A series of minibinder variants against profilin

The target was profilin, with the sequence: MNQIQSLLNDCLIKTKHVEHAAIIKLKDETVWASTLGFNLQPQHALLLSSAFFKNLLHVRREGLYFKEKHYKCVRADECSIYLKNEDRGLIAVKTDSYILVATYSEGMYPSVCVEAVEKLVYLRKPA

The starting minibinder had the sequence: SNPFAGYSKGEKEAELAYLYRMLEATQKFYAGMLRMYQDKLRKGEASPEDREDFQLALREIMKAIQRLEHNIRLVKQ

Computed backbone of the complex, before any changes:
């Protein structure tokens, strides 16, 4: 087990409102750690990185096709992208060095998932 | 400028509760990341790439802690 995977389990999965989580290194767009069963591949990491750096307007307008599902965009800016497909969703938050990814599924509260991710990196800045 | 200057007393209290909750979680994430890095170093298992990756992550999390502490100070003004 990757040690970072264990940290993701403790901080995110144990809330019971995060189904899967991962952390992606921006320097080379690789997966640093991914929780069991998420099976995040290099093309998924590239897609999420590209969503922030190259395709933000497209994601806002058209959503994102990710892991065989089309997600509608709930919100997207330089630092966070919230996506939804029915009762499932994906939250990606980006710092200068990594992207933290979390998903939720049926029976999990999206707001709790979002807060769990945002607690770890606190992206808000003063106006 | 202070983004909280127009907040009511109740809004400031709610914001402080939120910020302290966020700070606690962010500090735990930092501590967990730091312990893992220190463990790798003690065991001689930290490659040059590992050292770079952990140092970057720890720096980013520390910046978040600093932003939270700054905002807490601003709300208390």
């Amino acid at each position: 087990m990757n040690q970072i995977q264990s940290l993701l389990n403790d901080c995110l999965i144990k809330t019971k409102h995060v189904e899967h989580a991962a952390i992606i290194k921006l320097k080379d767009e690789t997966v640093w750690a991914s929780t069991l069963g998420f099976n995040l591949q290099p093309q998924h990491a590239l897609l999420l990185s590209s969503a922030f750096f190259k395709n933000l307007l497209h994601v806002r307008r058209e959503g994102l096709y990710f892991k065989e599902k089309h997600y509608k965009c709930v919100r997207a800016d330089e630092c966070s992208i919230y996506l939804k497909n029915e009762d499932r969703g994906l939250i990606a938050v980006k710092t200068d060095s990594y992207i933290l990814v979390a998903t939720y599924s049926e029976g999990m509260y999206p707001s709790v998932c979002v807060e769990a991710v945002e607690k770890l990196v606190y992206l808000r800045k003063p106006a | 400028s202070n983004p909280f200057a127009g907040y009511s007393k109740g809004e400031k209290e709610a914001e402080l509760a939120y910020l302290y909750r966020m700070l606690e979680a962010t500090q735990k994430f930092y501590a967990g990341m730091l312990r893992m890095y220190q463990d790798k170093l003690r065991k001689g298992e930290a490659s040059p790439e590992d050292r770079e990756d952990f140092q970057l992550a720890l720096r980013e999390i520390m910046k978040a802690i600093q932003r939270l502490e700054h905002n807490i100070r601003l709300v208390k003004q």

Every structure and outcome described here was predicted by computation, and none was measured in a laboratory.

Design 1. The mutation p.Glu60Ile, in helix 2 of the binder, was strongly disfavored by the calculation. Glu60 had lain against target residues Thr95, Asp96, Ser97 and Tyr98 and hydrogen-bonded to Ser97. The variant could not be placed reliably, so its contacts were unknown, but isoleucine cannot form side-chain hydrogen bonds and probably suited this polar loop poorly. The starting design remained the incumbent, the best so far and the parent of the next variant.

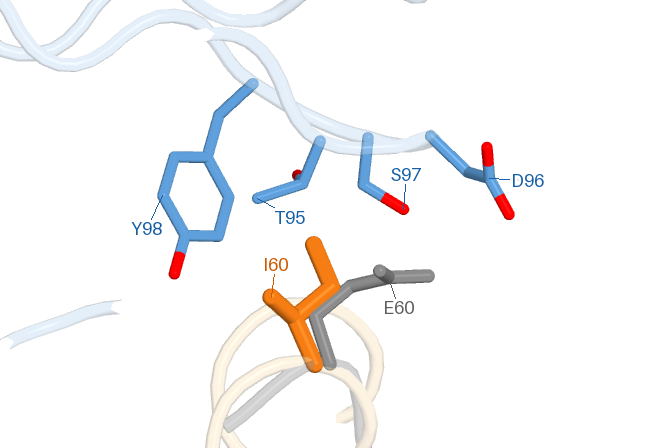
The p.Glu60Ile variant laid onto the earlier pose, with the old side chain gray, the new one orange, and target residues Thr95, Asp96, Ser97 and Tyr98 blue. Dashes in these pictures mark polar contacts in a single prediction; some don't hold up in repeat predictions, and the text doesn't count them.

Design 2. In helix 1, p.Ala25Trp was predicted to diminish binding greatly. The alanine methyl group had rested against the target's Lys119, whereas the tryptophan variant yielded no dependable model of the complex. An interfacial alanine often marks a close approach between two proteins, and there may have been no room for an indole ring.

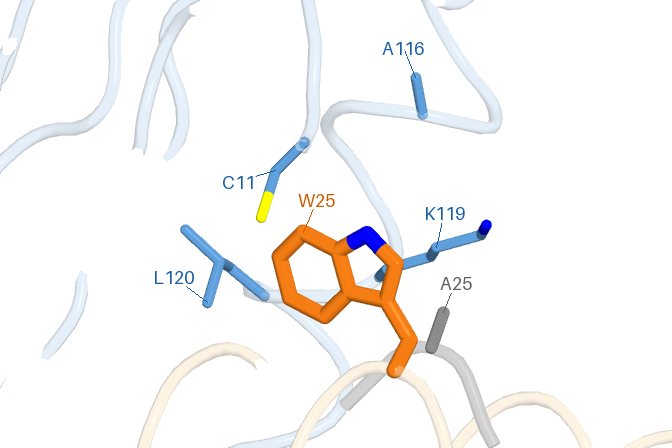
The p.Ala25Trp site with target residues Cys11, Ala116, Lys119 and Leu120.

Design 3. With p.Asp53Tyr in helix 2, the binder was predicted to bind far worse. Asp53 had formed salt bridges with the target's Lys25 and Lys27 while contacting Trp32. No trustworthy arrangement emerged for the variant. Either the lost charge or the bulky ring could have been responsible, and this design alone could not separate them.

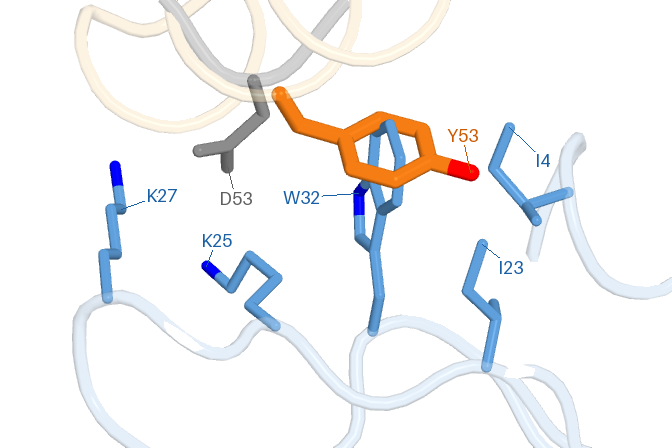
The p.Asp53Tyr variant overlaid on the earlier pose, near target residues Lys25, Lys27 and Trp32.

Design 4. The helix 1 mutation p.Met36Trp was expected to reduce affinity sharply. Methionine had fitted against Gln3, Ile4 and Leu7 in the target's N-terminal helix. Tryptophan touched Gln3 and Ser6 instead, and the binder's Glu60 lost its hydrogen bond to target Ser97. The ring appeared too large to settle against the hydrophobic side chains of Ile4 and Leu7.

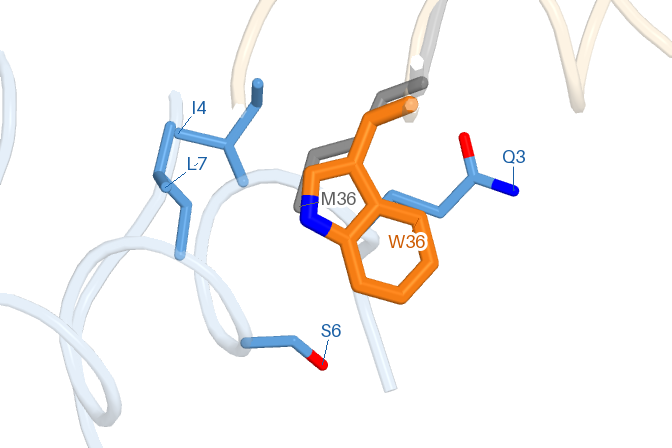
The p.Met36Trp site beside target residues Gln3, Ile4, Ser6 and Leu7.

Design 5. In helix 2, p.Arg67Phe was predicted to be deleterious. Arginine had lain along the target's Tyr122 and hydrogen-bonded to the backbone of Val121 and Tyr122. Phenylalanine kept the tyrosine contact but had no donor to offer the backbone. A new contact between binder Phe4 and target Pro126 apparently did not compensate.

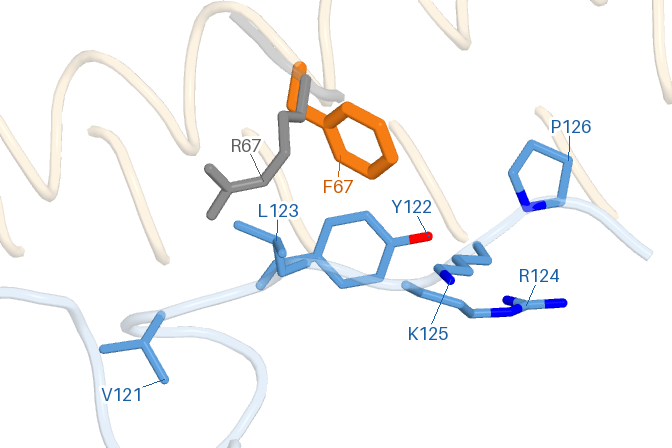
The p.Arg67Phe site with the target segment from Val121 to Pro126.

Design 6. The mutation p.Ala25Leu was heavily disfavored by the calculation. Where alanine had met the target's Lys119, leucine left the binder without a reliable placement. Since aliphatic leucine and aromatic tryptophan fared alike, size was the likeliest constraint at this position. The starting design was still the incumbent.

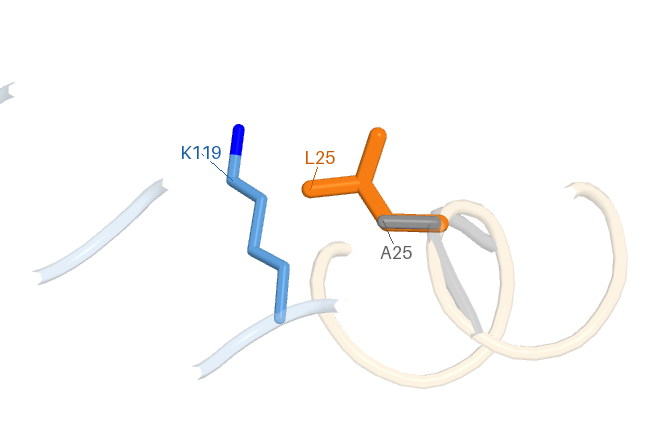
The p.Ala25Leu variant superimposed on the earlier pose, next to target Lys119.

Design 7. In helix 1, p.Met36Ile was predicted to boost binding greatly. Isoleucine met the same target residues as methionine, namely Gln3, Ile4 and Leu7, while the binder's Glu60 lost contact with target Tyr98. The contacts alone therefore did not explain the gain. A compact, branched side chain may have fitted this patch more snugly, with less flexibility to surrender on binding. This design became the incumbent, and Ile36 was carried forward.

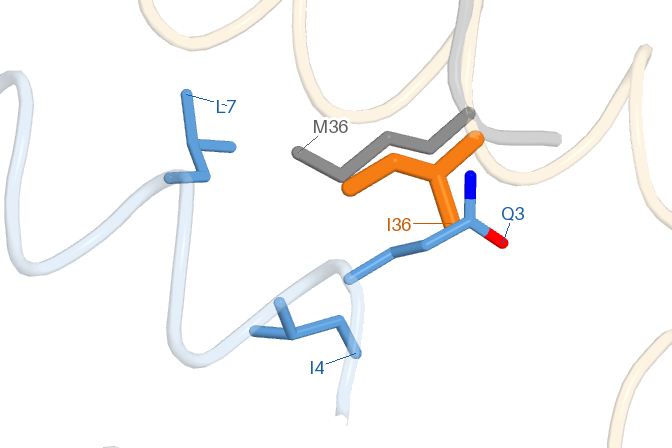
The p.Met36Ile site beside target residues Gln3, Ile4 and Leu7.

Design 8. Shortening an acidic side chain through p.Glu60Asp was expected to enhance affinity. In the incumbent, Glu60 had leaned against the target's Asp96 and Ser97. Aspartate hydrogen-bonded to Thr95 and Ser97 and to the backbone of Asp96 and Ser97. Nearby, the backbone of binder Leu56 gained a hydrogen bond to Ser97, and binder Lys63 formed a salt bridge with Asp96. The shorter reach seemed to align the carboxylate with the loop's donors, outweighing its continued proximity to the negative charge of Asp96. The design carrying both Ile36 and Asp60 became the incumbent.

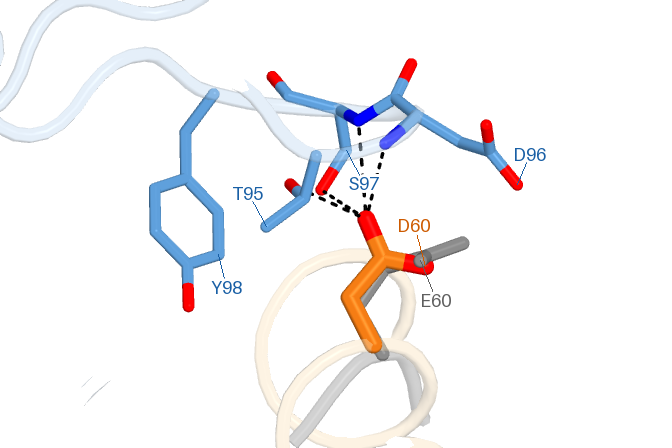
The p.Glu60Asp site with target residues Thr95, Asp96, Ser97 and Tyr98.

Design 9. The helix 1 mutation p.Arg35Tyr was predicted to be neutral. Arginine and tyrosine each only grazed the target's Gln3, which suggested that the position was too peripheral for charge or aromaticity to matter much. The mutation was not retained.

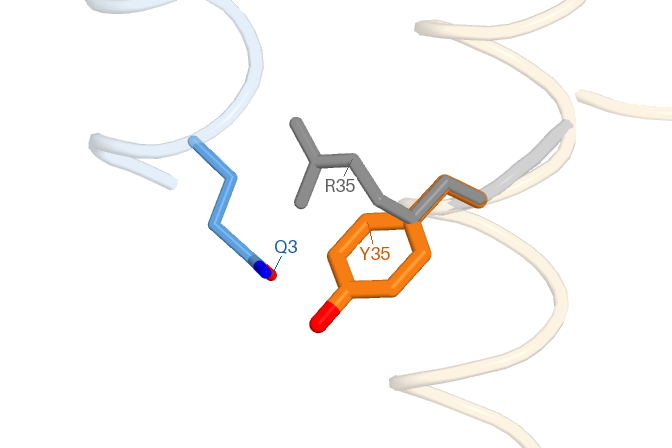
The p.Arg35Tyr site near target Gln3.

Design 10. With p.Asp53Val, the binder was predicted to bind about as well as the incumbent. Valine gave up the salt bridges to the target's Lys25 and Lys27 but stayed against Lys25 and Trp32, and binder Glu52 gained packing against Lys27. The charge at position 53 thus seemed dispensable here. Bulk became the more plausible explanation for the tyrosine result, although that variant had a different parent. Asp53 was kept.

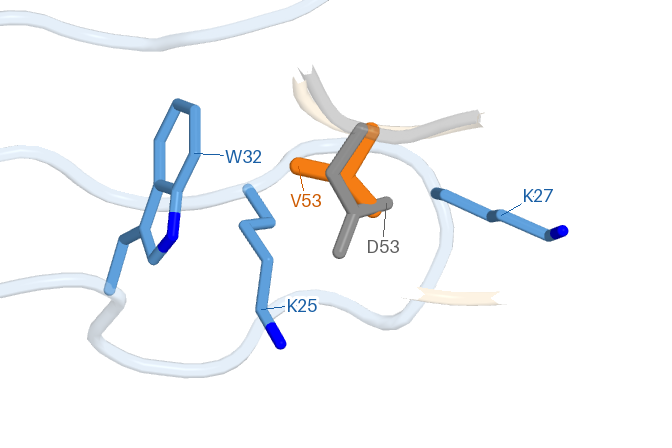
The p.Asp53Val site with target residues Lys25, Lys27 and Trp32.

Design 11. Toward the end of helix 2, p.Asn71Met was neither favored nor disfavored by the calculation. Asparagine had hydrogen-bonded to the target's Tyr122, and methionine made van der Waals contact with the same residue. The exchange of a polar interaction for a nonpolar one appeared roughly even, and the incumbent stood.

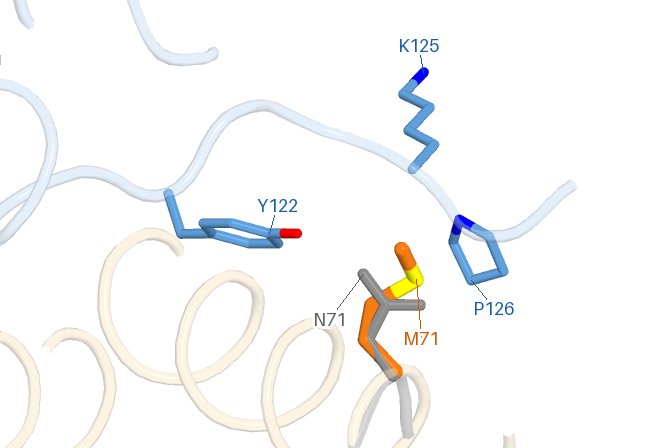
The p.Asn71Met site near target residues Tyr122, Lys125 and Pro126.

Design 12. In helix 1, p.Phe29Thr was expected to leave affinity about the same. Phenylalanine had covered the target's Leu7 and Leu120, whereas threonine retained Leu120 and hydrogen-bonded to the backbone of Lys119. Among other shifts, binder Tyr18 and Asp53 gained hydrogen bonds to target Glu118 and Tyr98, respectively, while binder Thr26 and Leu56 lost hydrogen bonding to Lys119 and Ser97. These dispersed gains and losses may have cancelled. Phe29 was kept.

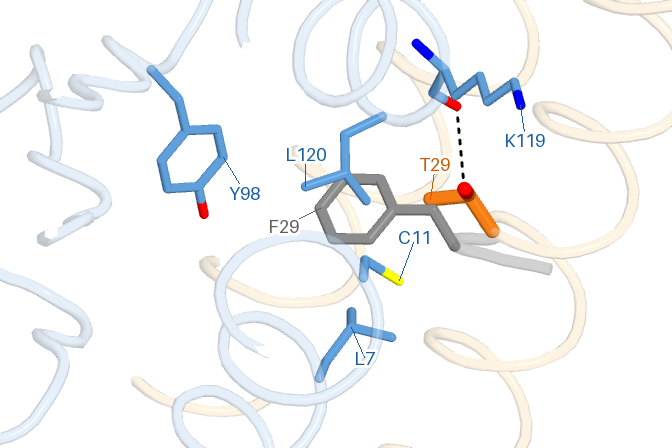
The p.Phe29Thr site among target residues Leu7, Cys11, Tyr98, Lys119 and Leu120.

Design 13. The helix 2 mutation p.Leu68Trp was predicted to have little effect on binding. Both side chains rested against the target's Tyr122. Elsewhere, binder Met33 lost contact with target Trp32, and binder Arg67 lost its hydrogen bond to the Tyr122 backbone. The site apparently had room for a large ring but offered no net reward for it, and the incumbent was unchanged.

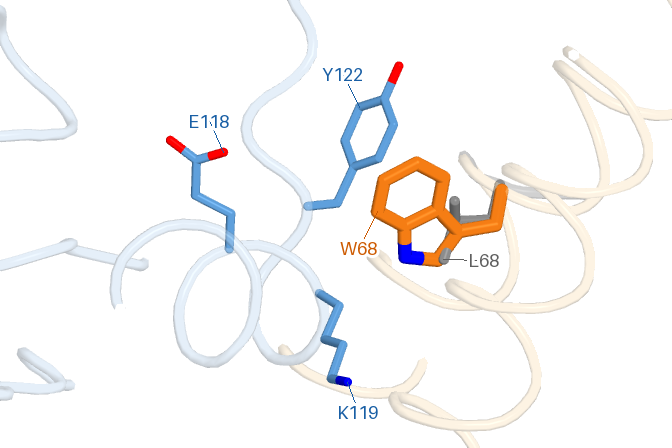
The p.Leu68Trp site with target residues Glu118, Lys119 and Tyr122.

Design 14. For p.Asn71Phe, the predicted effect was neutral. The hydrogen bond to the target's Tyr122 gave way to ring contacts with Tyr122, Arg124, Lys125 and Pro126, while binder Pro3 parted from target Ala127. The broader contact may have counted for little because it involved the target's C-terminal tail, and chain ends are often mobile and exposed. Asn71 stayed.

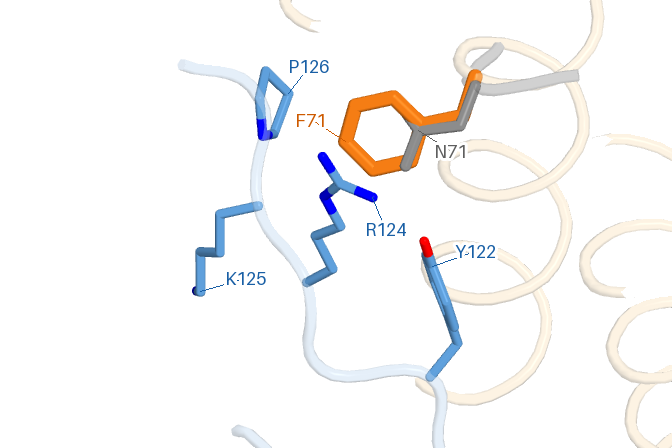
The p.Asn71Phe site beside target residues Tyr122, Arg124, Lys125 and Pro126.

Design 15. The mutation p.Asp53Gln was expected neither to enhance nor to reduce affinity. Glutamine lost aspartate's salt bridges, preserved the contacts with target Lys25 and Trp32, and hydrogen-bonded to the backbone of target Ser97. Binder Glu52 again settled against target Lys27. As with valine, an uncharged residue of moderate size seemed sufficient, but it did not displace the incumbent.

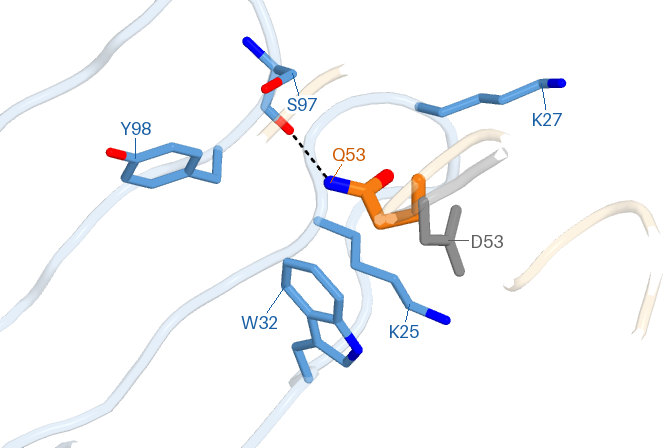
The p.Asp53Gln site with target residues Lys25, Lys27, Trp32, Ser97 and Tyr98.

Design 16. With p.Leu68Thr, predicted binding was essentially unchanged. Threonine only brushed the target's Tyr122, which leucine had contacted more fully, and binder Arg67 lost its hydrogen bond to that residue's backbone. Other adjustments, including new contacts from binder Lys28 to target Asp10 and Cys11, may have offset the losses. Position 68 thus appeared tolerant of both smaller and larger residues. Leucine was retained.

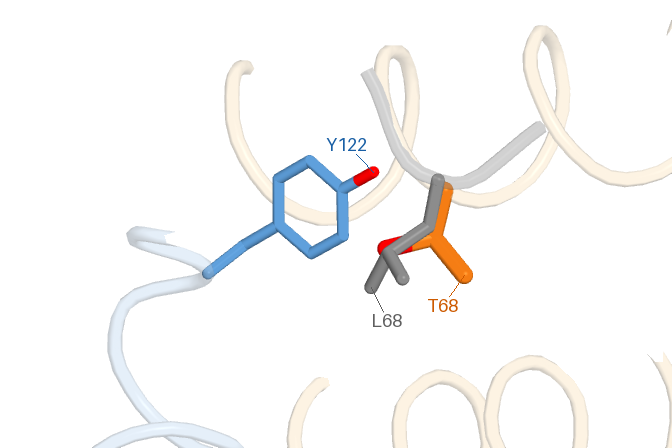
The p.Leu68Thr site next to target Tyr122.

Design 17. Removing a hydroxyl group in helix 1 through p.Tyr18Phe was predicted to be neutral. Tyrosine had made only glancing contact with the target's Glu118, and phenylalanine was similarly marginal against Arg124. The hydroxyl presumably contributed little, and the mutation was not adopted.

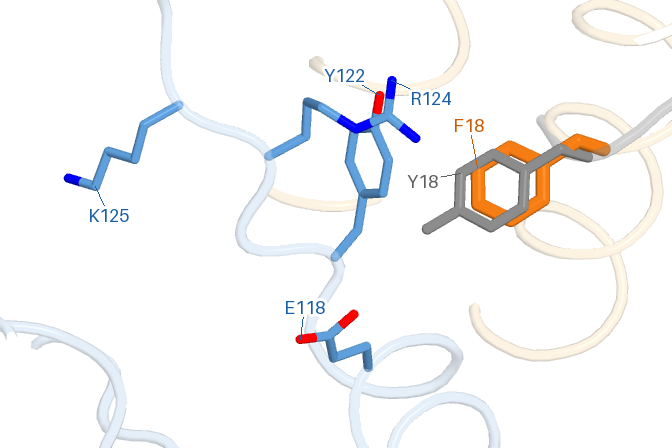
The p.Tyr18Phe site near target residues Glu118, Tyr122, Arg124 and Lys125.

The best of the series was design 8, which combined p.Met36Ile with p.Glu60Asp and was predicted to bind far better than the starting design, through a confidently modelled interface.

Its sequence was: SNPFAGYSKGEKEAELAYLYRMLEATQKFYAGMLRIYQDKLRKGEASPEDREDFQLALRDIMKAIQRLEHNIRLVKQ

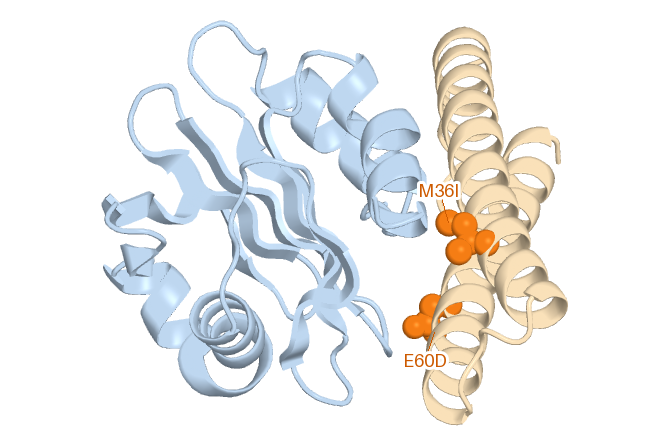
The whole final complex, with profilin pale blue, the binder pale orange, and the side chains introduced by p.Met36Ile and p.Glu60Asp as orange spheres.

Against profilin, the predictions favored side chains of well-matched size and reach. Binder position 36 was best served by a compact, branched hydrophobic residue, isoleucine, against target Gln3, Ile4 and Leu7. Position 60 was best served by a short hydrogen-bond acceptor, aspartate, facing the target loop from Thr95 to Ser97. The calculation also favored keeping a small alanine at 25, opposite target Lys119, and a hydrogen-bond donor, arginine, at 67, by the backbone of target Tyr122. Binder Met33, Phe54 and Ala57 gathered around target Trp32 in the final model, although their importance went untested.

Other binder positions were permissive in the improved design. Position 53 accepted valine or glutamine, both of which preserved contact with target Lys25 and Trp32, and the substitutions tried at 18, 29, 35, 68 and 71 made little predicted difference, even when they added contacts. The choices to avoid, according to the predictions, were added bulk at 25, large aromatic rings at 36 and 53, and nonpolar replacements for the hydrogen-bonding side chains at 60 and 67.